# Minibinder interface on YbeY

A phenylalanine on a strand of the target, with a tyrosine and a second phenylalanine nearby, marks this site on YbeY, an endoribonuclease from Alphaproteobacteria. The starting design was a helical minibinder of 68 residues. Every structure and outcome here was predicted by computation, with no experimental test.

Target sequence: MKEAEKDYKRWENKNFIVESSVISSLWDEVLISDFYKKINKVLNEIYEQLGLDYKNSKTLISISFSGDKKIMELNSYFRKKKSATNVLSFPSNYKFKNTLFLGDIIFSIETILKEAKRDHKTVENHLIHLFIHAVLHLLGYDHEKEEKAKIMENLEIQILSNLDIDNPYN

Starting binder: DELEELLEKLDDEIIELISEVLGISEDELYERIQKMRNDDPEFQLFQLRFISVLRLILEYKKEEKKKQ

Here is the predicted structure of the unmutated complex.
């Protein structure tokens, strides 16, 4: 049961590359496929809402569709927390030619499923929210203080509203 | 297995490009390549980033070839 399937996927348009690997076999292929069908609209909405100039370059985001075991190892090593979490994000600033490597996002399917059930959300909508949250972190937003947390939450709410997804903070 | 297939595509030019993108010396790059085959969390993030950079370089070189 330790052999992870490594299904590599890449989606690309003029301004974005999103690539991913499936590390945990618990991920539903339909869920991942539906996520990729929405990725263009989600990314455009994030960048337009923030007023970011992205049209003269390309931005690469790396995703690992992982599980609690792997995310706990990373959380312990990099964050000194001995617990699973729904998502980790690791900003980067590498550049090759006209492509900026924005960073890496690691999702845990077990935690995401538990949270979606607990909070009465579809798994897809919860995943989209967590992706937006992670990308905002990669772009330098944080929620260390209450004021900054409100700013970040309001951005998330507005972006989700434009995607017809209910406010996750109600 | 996928990592091993990608590693077979390395040459001196690609190593130099990865070293420049990641901002580490070629000696350190070779050292980290050897170590990233571990399940050690320290090298799991490096492995992800190495693979992404290598794929992008390979795609760039493929696109350059199509222009000839």
């Amino acid at each position: 049961m330790k052999e992870a399937e490594k299904d590599y996927k890449r989606w690309e348009n003029k301004n974005f590359i999103v690539e991913s690997s499936v590390i945990s076999s618990l991920w539903d292929e339909v869920l991942i496929s539906d996520f990729y069908k929405k990725i263009n609209k989600v990314l455009n909405e994030i960048y337009e809402q923030l007023g970011l100039d992205y049209k003269n370059s390309k931005t690469l985001i790396s995703i690992s569709f992982s599980g609690d075991k792997k995310i706990m190892e990373l959380n312990s090593y990099f964050r000194k927390k001995k617990s699973a979490t729904n998502v980790l994000s690791f900003p980067s600033n590498y550049k090759f030619k006209n492509t900026l490597f924005l960073g890496d996002i690691i999702f845990s399917i077990e935690t995401i499923l538990k949270e979606a059930k607990r909070d009465h959300k579809t798994v897809e909508n919860h995943l989209i929210h967590l992706f937006i949250h992670a990308v905002l972190h990669l772009l330098g937003y944080d929620h260390e203080k209450e004021e900054k947390a409100k700013i970040m939450e309001n951005l998330e709410i507005q972006i989700l509203s434009n995607l017809d997804i209910d406010n996750p903070y109600n | 297995d996928e990592l091993e297939e990608l590693l077979e595509k390395l040459d001196d030019e690609i190593i130099e490009l990865i070293s420049e993108v990641l901002g580490i010396s070629e000696d350190e790059l070779y050292e980290r390549i050897q170590k990233m085959r571990n399940d050690d969390p320290e090298f799991q993030l490096f492995q992800l980033r190495f693979i992404s950079v290598l794929r992008l370089i390979l795609e760039y070189k493929k696109e350059e070839k199509k222009k000839q």

The binder's fourth helix made most of the contacts, reaching from the target's helical E73, L74, Y77 and F78 across to its F96. The binder's second helix added contacts with target Y94 and F96. Each candidate was made from, and compared with, the parent, meaning the best design so far. Edited positions are always the binder's.

## Along the binder's fourth helix

The first candidate was L56→P/E59→R. L56 had rested against target F96, T99 and F101, while E59 only grazed target R10. Predicted binding came out far weaker than the parent's, and no reliable binding mode emerged. Proline probably disrupted the helix, and arginine may have been repelled by R10.

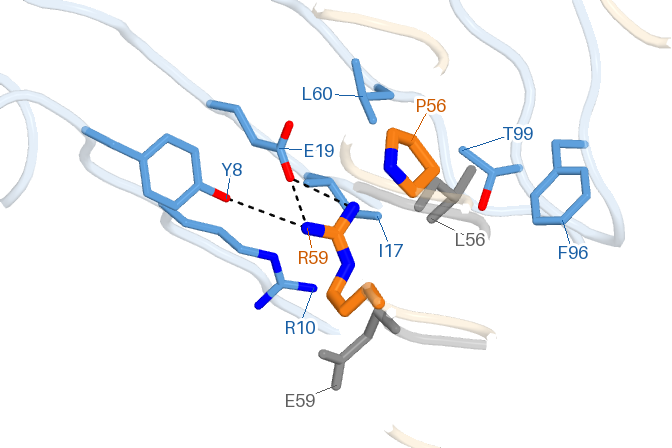
L56→P/E59→R near target R10, F96 and T99, with old side chains gray, new ones orange and target residues blue. These views use one predicted model apiece and draw its polar contacts as dashes; only those that persist from model to model count as bonds in the text.

Q44→N/S52→A changed two hydrogen-bonding residues: Q44 had bonded to target E73 and touched L74, and S52 had bonded to target E19 and touched F101. Modelled affinity fell sharply, leaving the binder's placement uncertain. Alanine lacks serine's hydroxyl and asparagine has less reach than glutamine, so either could have contributed.

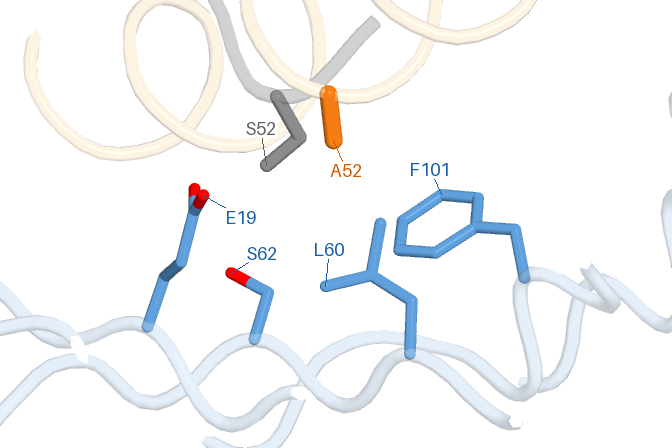
S52→A with target E19, S62 and F101.

In V21→Y/Q44→N/R55→F, the old residues had contacted target F96, E73/L74 and Y8, respectively. The candidate was predicted to be a much poorer binder. It docked differently, with Y21 against target F78, F90 and D104, hydrogen-bonding to the last, while N44 and F55 found no lasting partners. Tyrosine may have been too bulky for the original arrangement.

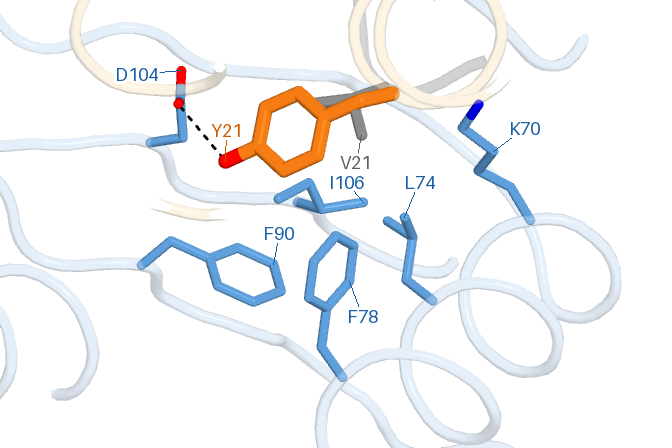
V21→Y near target F78, F90 and D104, with the old binder laid onto the new pose.

E42→K/L45→H/E59→R replaced a glutamate lying on target Y77, a leucine against target F78, F90 and D104, and the glutamate near target R10. Binding appeared greatly diminished in the prediction, which gave no dependable complex. Polar histidine may have suited the two phenylalanines poorly, although two charges were also reversed.

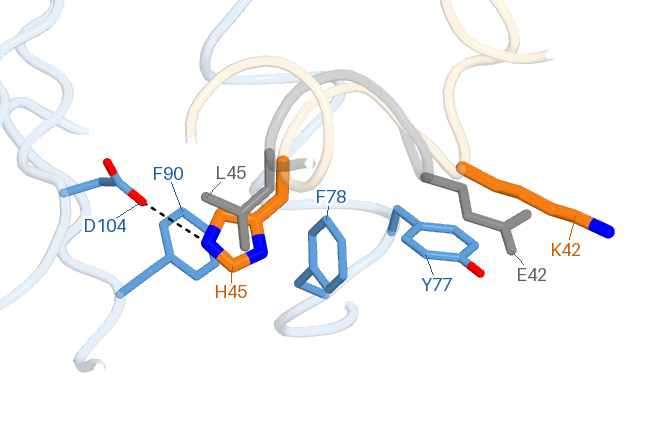
L45→H/E42→K with target Y77, F78, F90 and D104.

Next came E2→G/R55→G/Y60→L. E2 had brushed target K6 and Y8, R55 had leaned on Y8, and Y60 had covered target F96 and K97. Computed binding was far weaker, without a trustworthy docking position. Glycine at 55 removed a contacting side chain and probably loosened the helix.

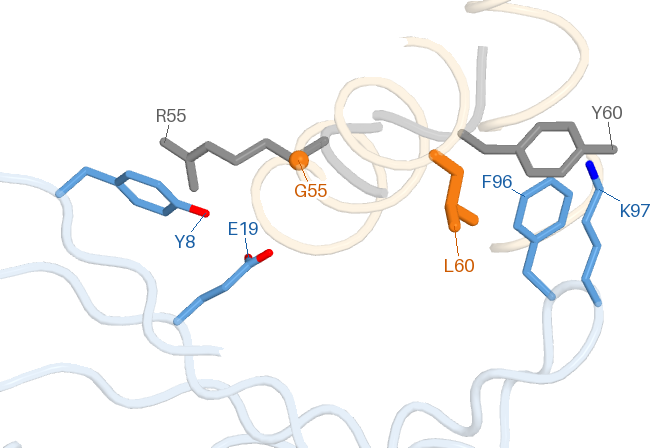
Y60→L/R55→G with target Y8, E19, F96 and K97.

P41→K/E42→L/S52→N altered the residues touching target E73 and Y77, along with the serine bonded to target E19. Predicted affinity dropped steeply, and the model could not place the binder with confidence. Asparagine may have crowded the serine's space, but its effect could not be separated from the others.

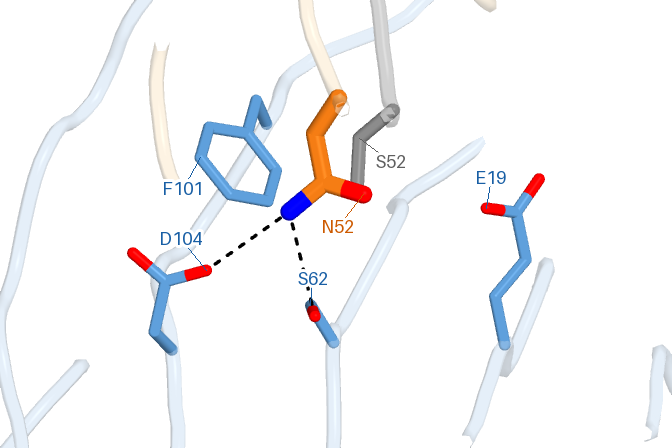
S52→N with target E19, S62, F101 and D104.

## The target's aromatic strand residues

In R49→I/S52→A/L56→F, the arginine had been well connected: it hydrogen-bonded to the backbone of target F90 and P91, lay on Y94 and formed a salt bridge with D104. S52 had met target E19 and F101, and L56 the target's F96, T99 and F101. The edits were predicted to leave a far poorer binder. I49 kept only Y94, and A52 hardly reached its partners. F56 added target I17, and binder L17 reached F96, but this extra packing apparently could not offset the lost polar bonds.

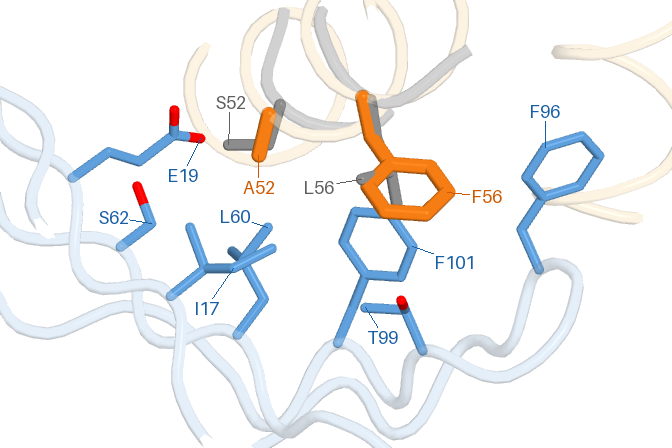
L56→F/S52→A with target I17, E19, F96 and F101.

L56→N/I57→D changed two neighbours that had both pressed on target F96. Modelled binding appeared severely diminished, with no convincing bound arrangement. Polar and charged groups would have to shed water to sit against these aromatic rings, probably with little in return.

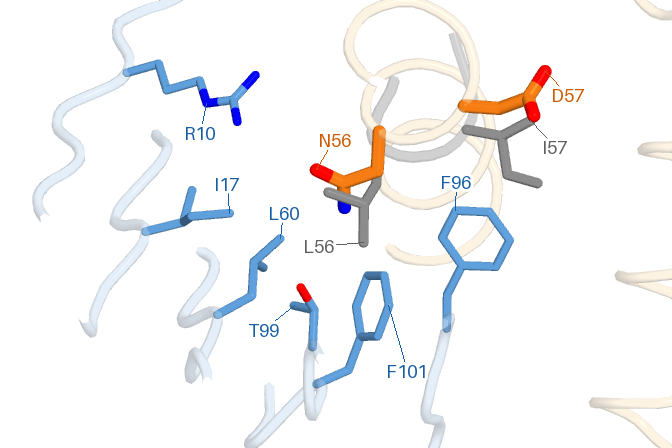
L56→N/I57→D near target F96, T99 and F101, with the variant laid onto the earlier design's pose.

L22→W/P41→A edited the contacts with target Y94 and E73, respectively. Predicted binding came out about equal, and the parent was kept. W22 stayed on Y94, and A41 touched target Y77 as well as E73. Binder V53 gained Y94, while S52 lost its packing on target F101. Both positions seemed to have room for variation.

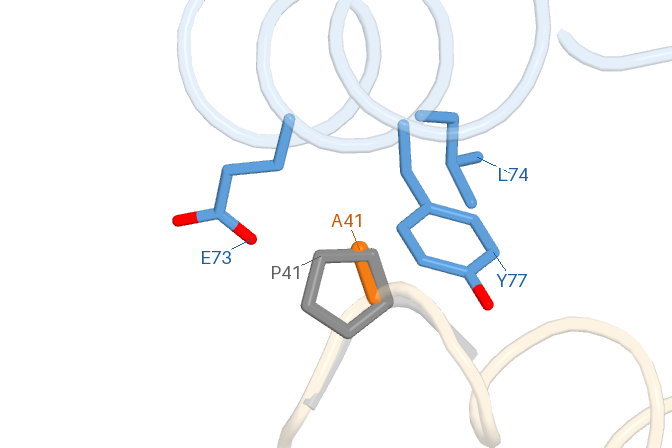
P41→A with target E73, L74 and Y77.

## The target helix and neighbouring strands

E42→D/Q44→N shortened the side chains that had met target Y77 and E73/L74. Computed affinity decreased greatly. The binder adopted another orientation, with D42 making no lasting contact and N44 just skimming target F96 and K97. The shorter residues perhaps could not hold the target helix, and both also favor helix formation less.

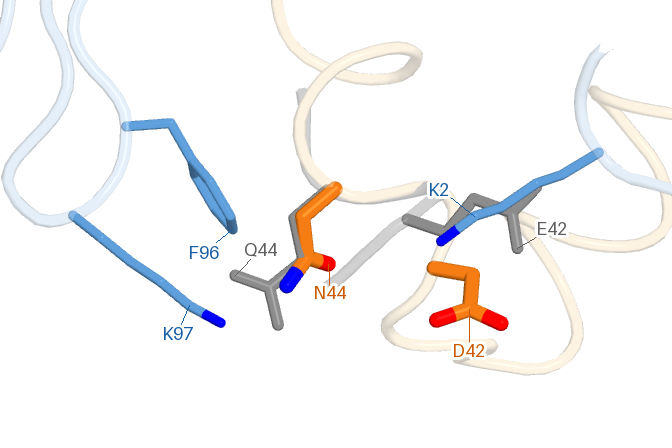
Q44→N/E42→D near target K2, F96 and K97, with the old binder laid onto the new pose.

E2→Y/Q44→Y put tyrosines in place of the glutamate near target K6 and Y8 and the glutamine on target E73 and L74. The candidate was predicted to bind about as well as the parent and was not carried forward. Y2 lay against Y8, and Y44 kept L74 while hydrogen-bonding to target S64. Binder R55 gained a salt bridge to target E19 but also approached the like-charged R10. The bond to E73 thus seemed replaceable.

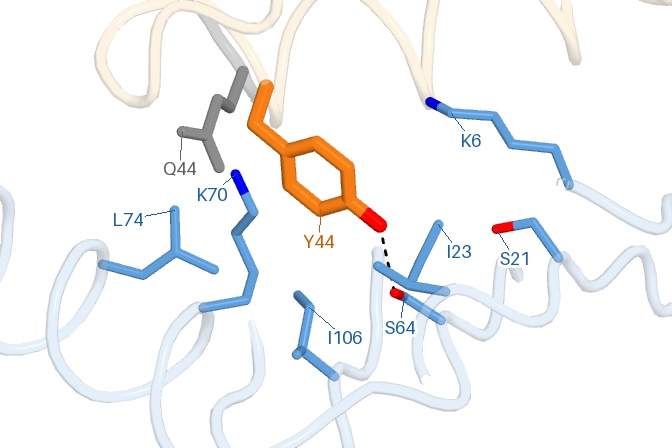
Q44→Y with target S64, K70, L74 and I106.

L56→I/I57→V returned to the pair on target F96, where L56 had also touched T99 and F101. Binding appeared enhanced in the prediction, and this candidate became the parent. Both residues kept their partners, and I56 added target L60. Binder L17 reached F96, while salt bridges joined binder R55 to target E19 and binder E59 to target R10. The reshaped hydrophobic pair probably let the helix sit more snugly.

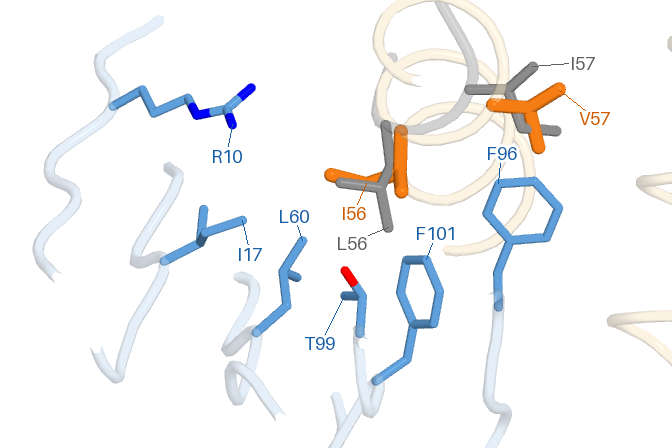
L56→I/I57→V with target R10, L60, F96, T99 and F101.

In L17→F/L22→V/E42→I, the old residues had contacted target F96, Y94 and Y77, respectively. Modelled binding came out far weaker than for the new parent. Each replacement kept its partner, and I42 added target E73 and L74, but the binder shifted. Its L45 gained L74 and its F46 reached target F90 and D104, while P41 left the target helix and Q44 lost its bond to E73. The added packing may have come at the cost of overall fit.

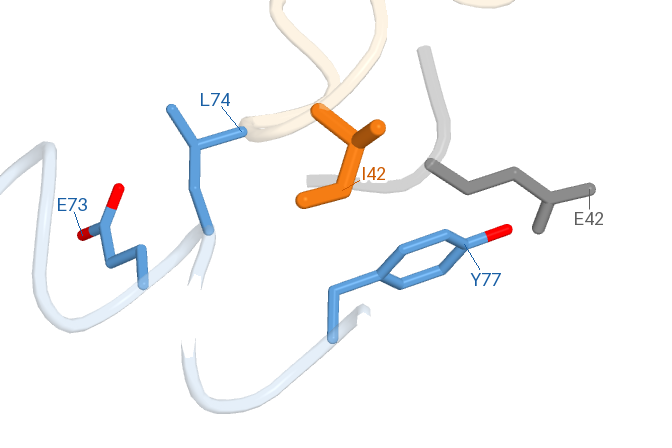
E42→I with target E73, L74 and Y77.

## The target's charged and polar residues

V53→L/R55→F replaced a valine on target F101 and the arginine that touched target Y8 and paired with E19. Predicted affinity decreased markedly. L53 contacted target Y94 and F101, and F55 kept Y8, but the salt bridge disappeared, as did a hydrogen bond from binder R49 to Y94. Losing the charge at 55, crowding by leucine, or both could have been responsible.

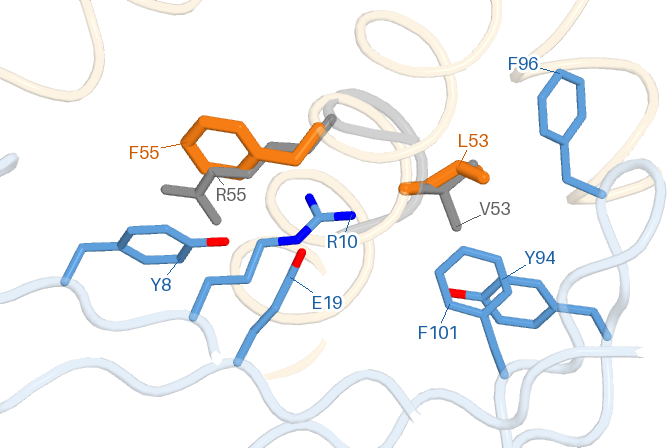
R55→F/V53→L with target Y8, E19, Y94 and F101.

E2→V/E42→Q/R49→E changed a faint contact with target Y8, the contact with target Y77, and the arginine's network with target F90, P91, Y94 and D104. The result was predicted to be a much poorer binder. V2 had no steady partner, and Q42 stayed on Y77. E49 hydrogen-bonded to target S92 and Y94 but sat near the negative D104. Binder L17 and P41 also lost their contacts, suggesting a wider loosening that no single edit clearly explained.

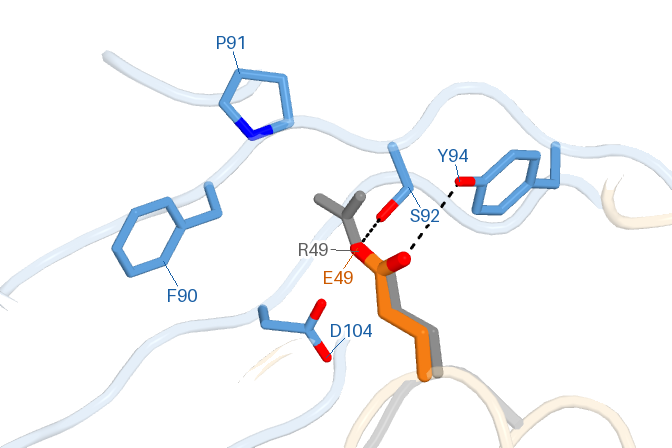
R49→E with target F90, P91, S92, Y94 and D104.

In V21→Y/E42→W/R49→W, aromatic rings replaced the valine on target Y94 and F96, the glutamate on target Y77, and the arginine paired with target D104. Computed binding appeared greatly diminished, and no credible complex formed. The rings were probably too much bulk to accommodate together.

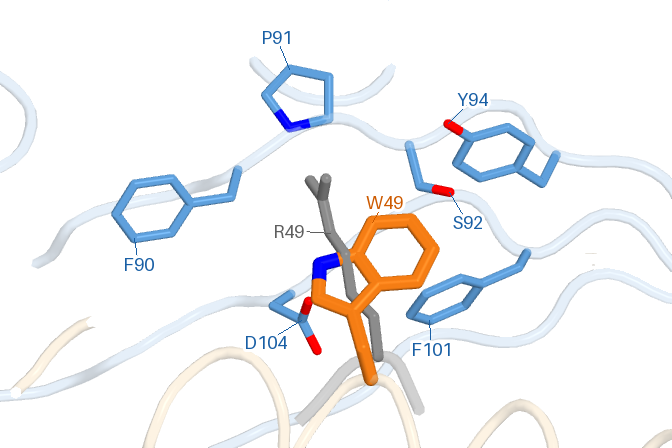
R49→W with target F90, S92, Y94 and D104.

L3→M/Y60→S combined a position with no regular target contact and the tyrosine on target F96 and K97. Predicted binding came out about equal, so the parent stayed. M3 remained out of contact, while S60 touched F96 and hydrogen-bonded to K97. Binder E64 also formed a salt bridge with K97, though S52 lost target F101 and I56 lost target T99. Polar gains may have balanced the lost packing.

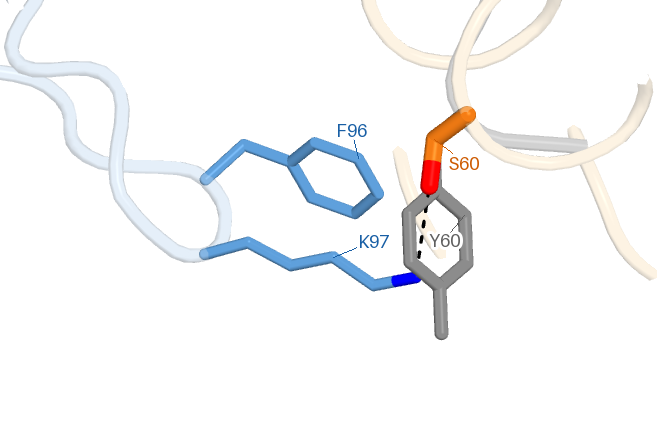
Y60→S with target F96 and K97.

## Around target F90, Y94 and D104

In V21→T/L45→I/Q47→K, V21 had touched target Y94 and F96, L45 had touched target F78, F90 and D104, and Q47 had lacked a steady partner. Modelled affinity increased, making this the parent. T21 kept Y94, K47 stayed free, and I45 lay against target L74, F78 and F90. Binder Q44 lost its bond to target E73. Trading the acidic D104 for L74 plausibly gave position 45 better hydrophobic surroundings, though that edit was not tested alone.

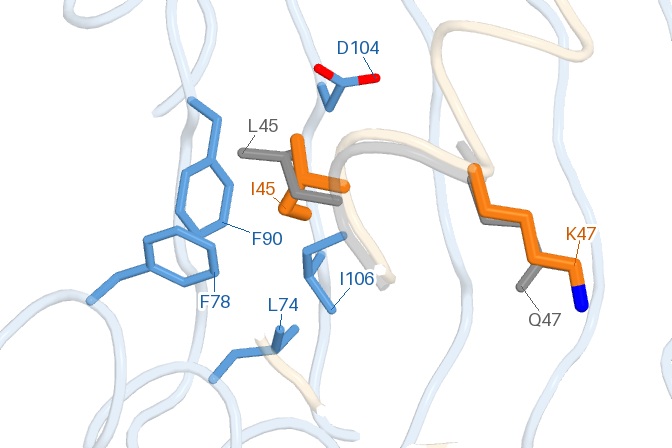
L45→I/Q47→K with target L74, F78, F90 and D104.

D1→N/L22→M/R49→D altered the non-contacting first residue, the leucine on target Y94, and the arginine bound to target F90, P91, Y94 and D104. The edits were predicted to give a better binder and were kept. N1 stayed free, M22 retained Y94, and binder L48 gained contact with D104. D49 touched Y94 and hydrogen-bonded to target S92, but exchanged a salt bridge for a like charge near D104. The contacts did not explain the gain, especially as the candidate with E49 had fared badly.

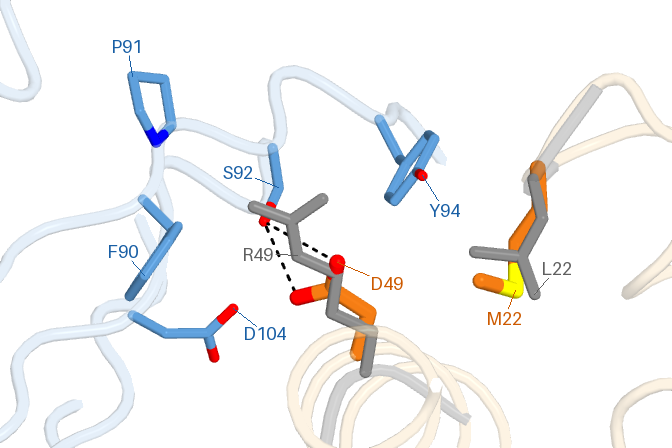
R49→D/L22→M with target F90, S92, Y94 and D104.

## The resulting complex

That candidate was the best overall, carrying D1→N/V21→T/L22→M/L45→I/Q47→K/R49→D/L56→I/I57→V. It was predicted to bind far better than the starting design, with a confidently modelled interface.

Final binder: NELEELLEKLDDEIIELISETMGISEDELYERIQKMRNDDPEFQIFKLDFISVLRIVLEYKKEEKKKQ

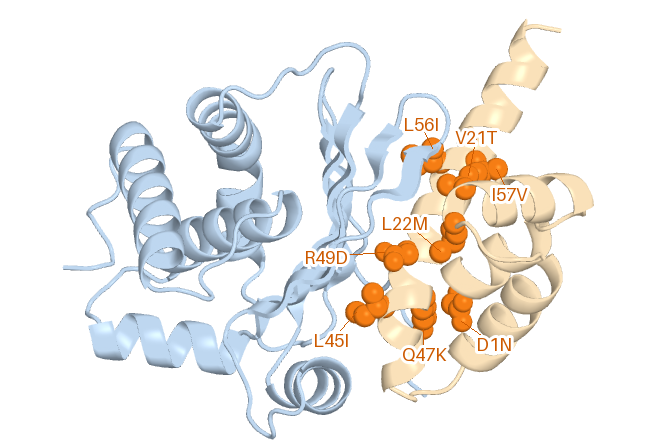
The final complex, with the target pale blue, the binder pale orange and side chains that differ from the start as orange spheres.

## What the site wants

The predictions favor moderately sized hydrophobic side chains on two target patches. Binder I56 and V57, supported by L17, T21, V53 and Y60, covered the target's F96/F101 surface, and binder I45 fitted against target L74, F78 and F90. Binder position 22 reached target Y94 and accepted leucine, methionine or tryptophan.

Around this core, the predictions favor keeping binder S52 and R55 opposite target E19, E59 opposite target R10, and E42 on target Y77. Every candidate that changed one of these fared much worse, although always alongside other edits. Binder position 49 accepted arginine or aspartate, so its salt bridge to target D104 appeared dispensable. Tyrosine at binder position 44 and serine at 60 were tolerated.

The predictions argue against proline or glycine within the contact helix, polar residues at binder positions 45, 56 and 57, asparagine at 44, and large rings at 21, 49, 55 or 56. Since no edit was tested alone, each of these preferences remains an inference from combinations.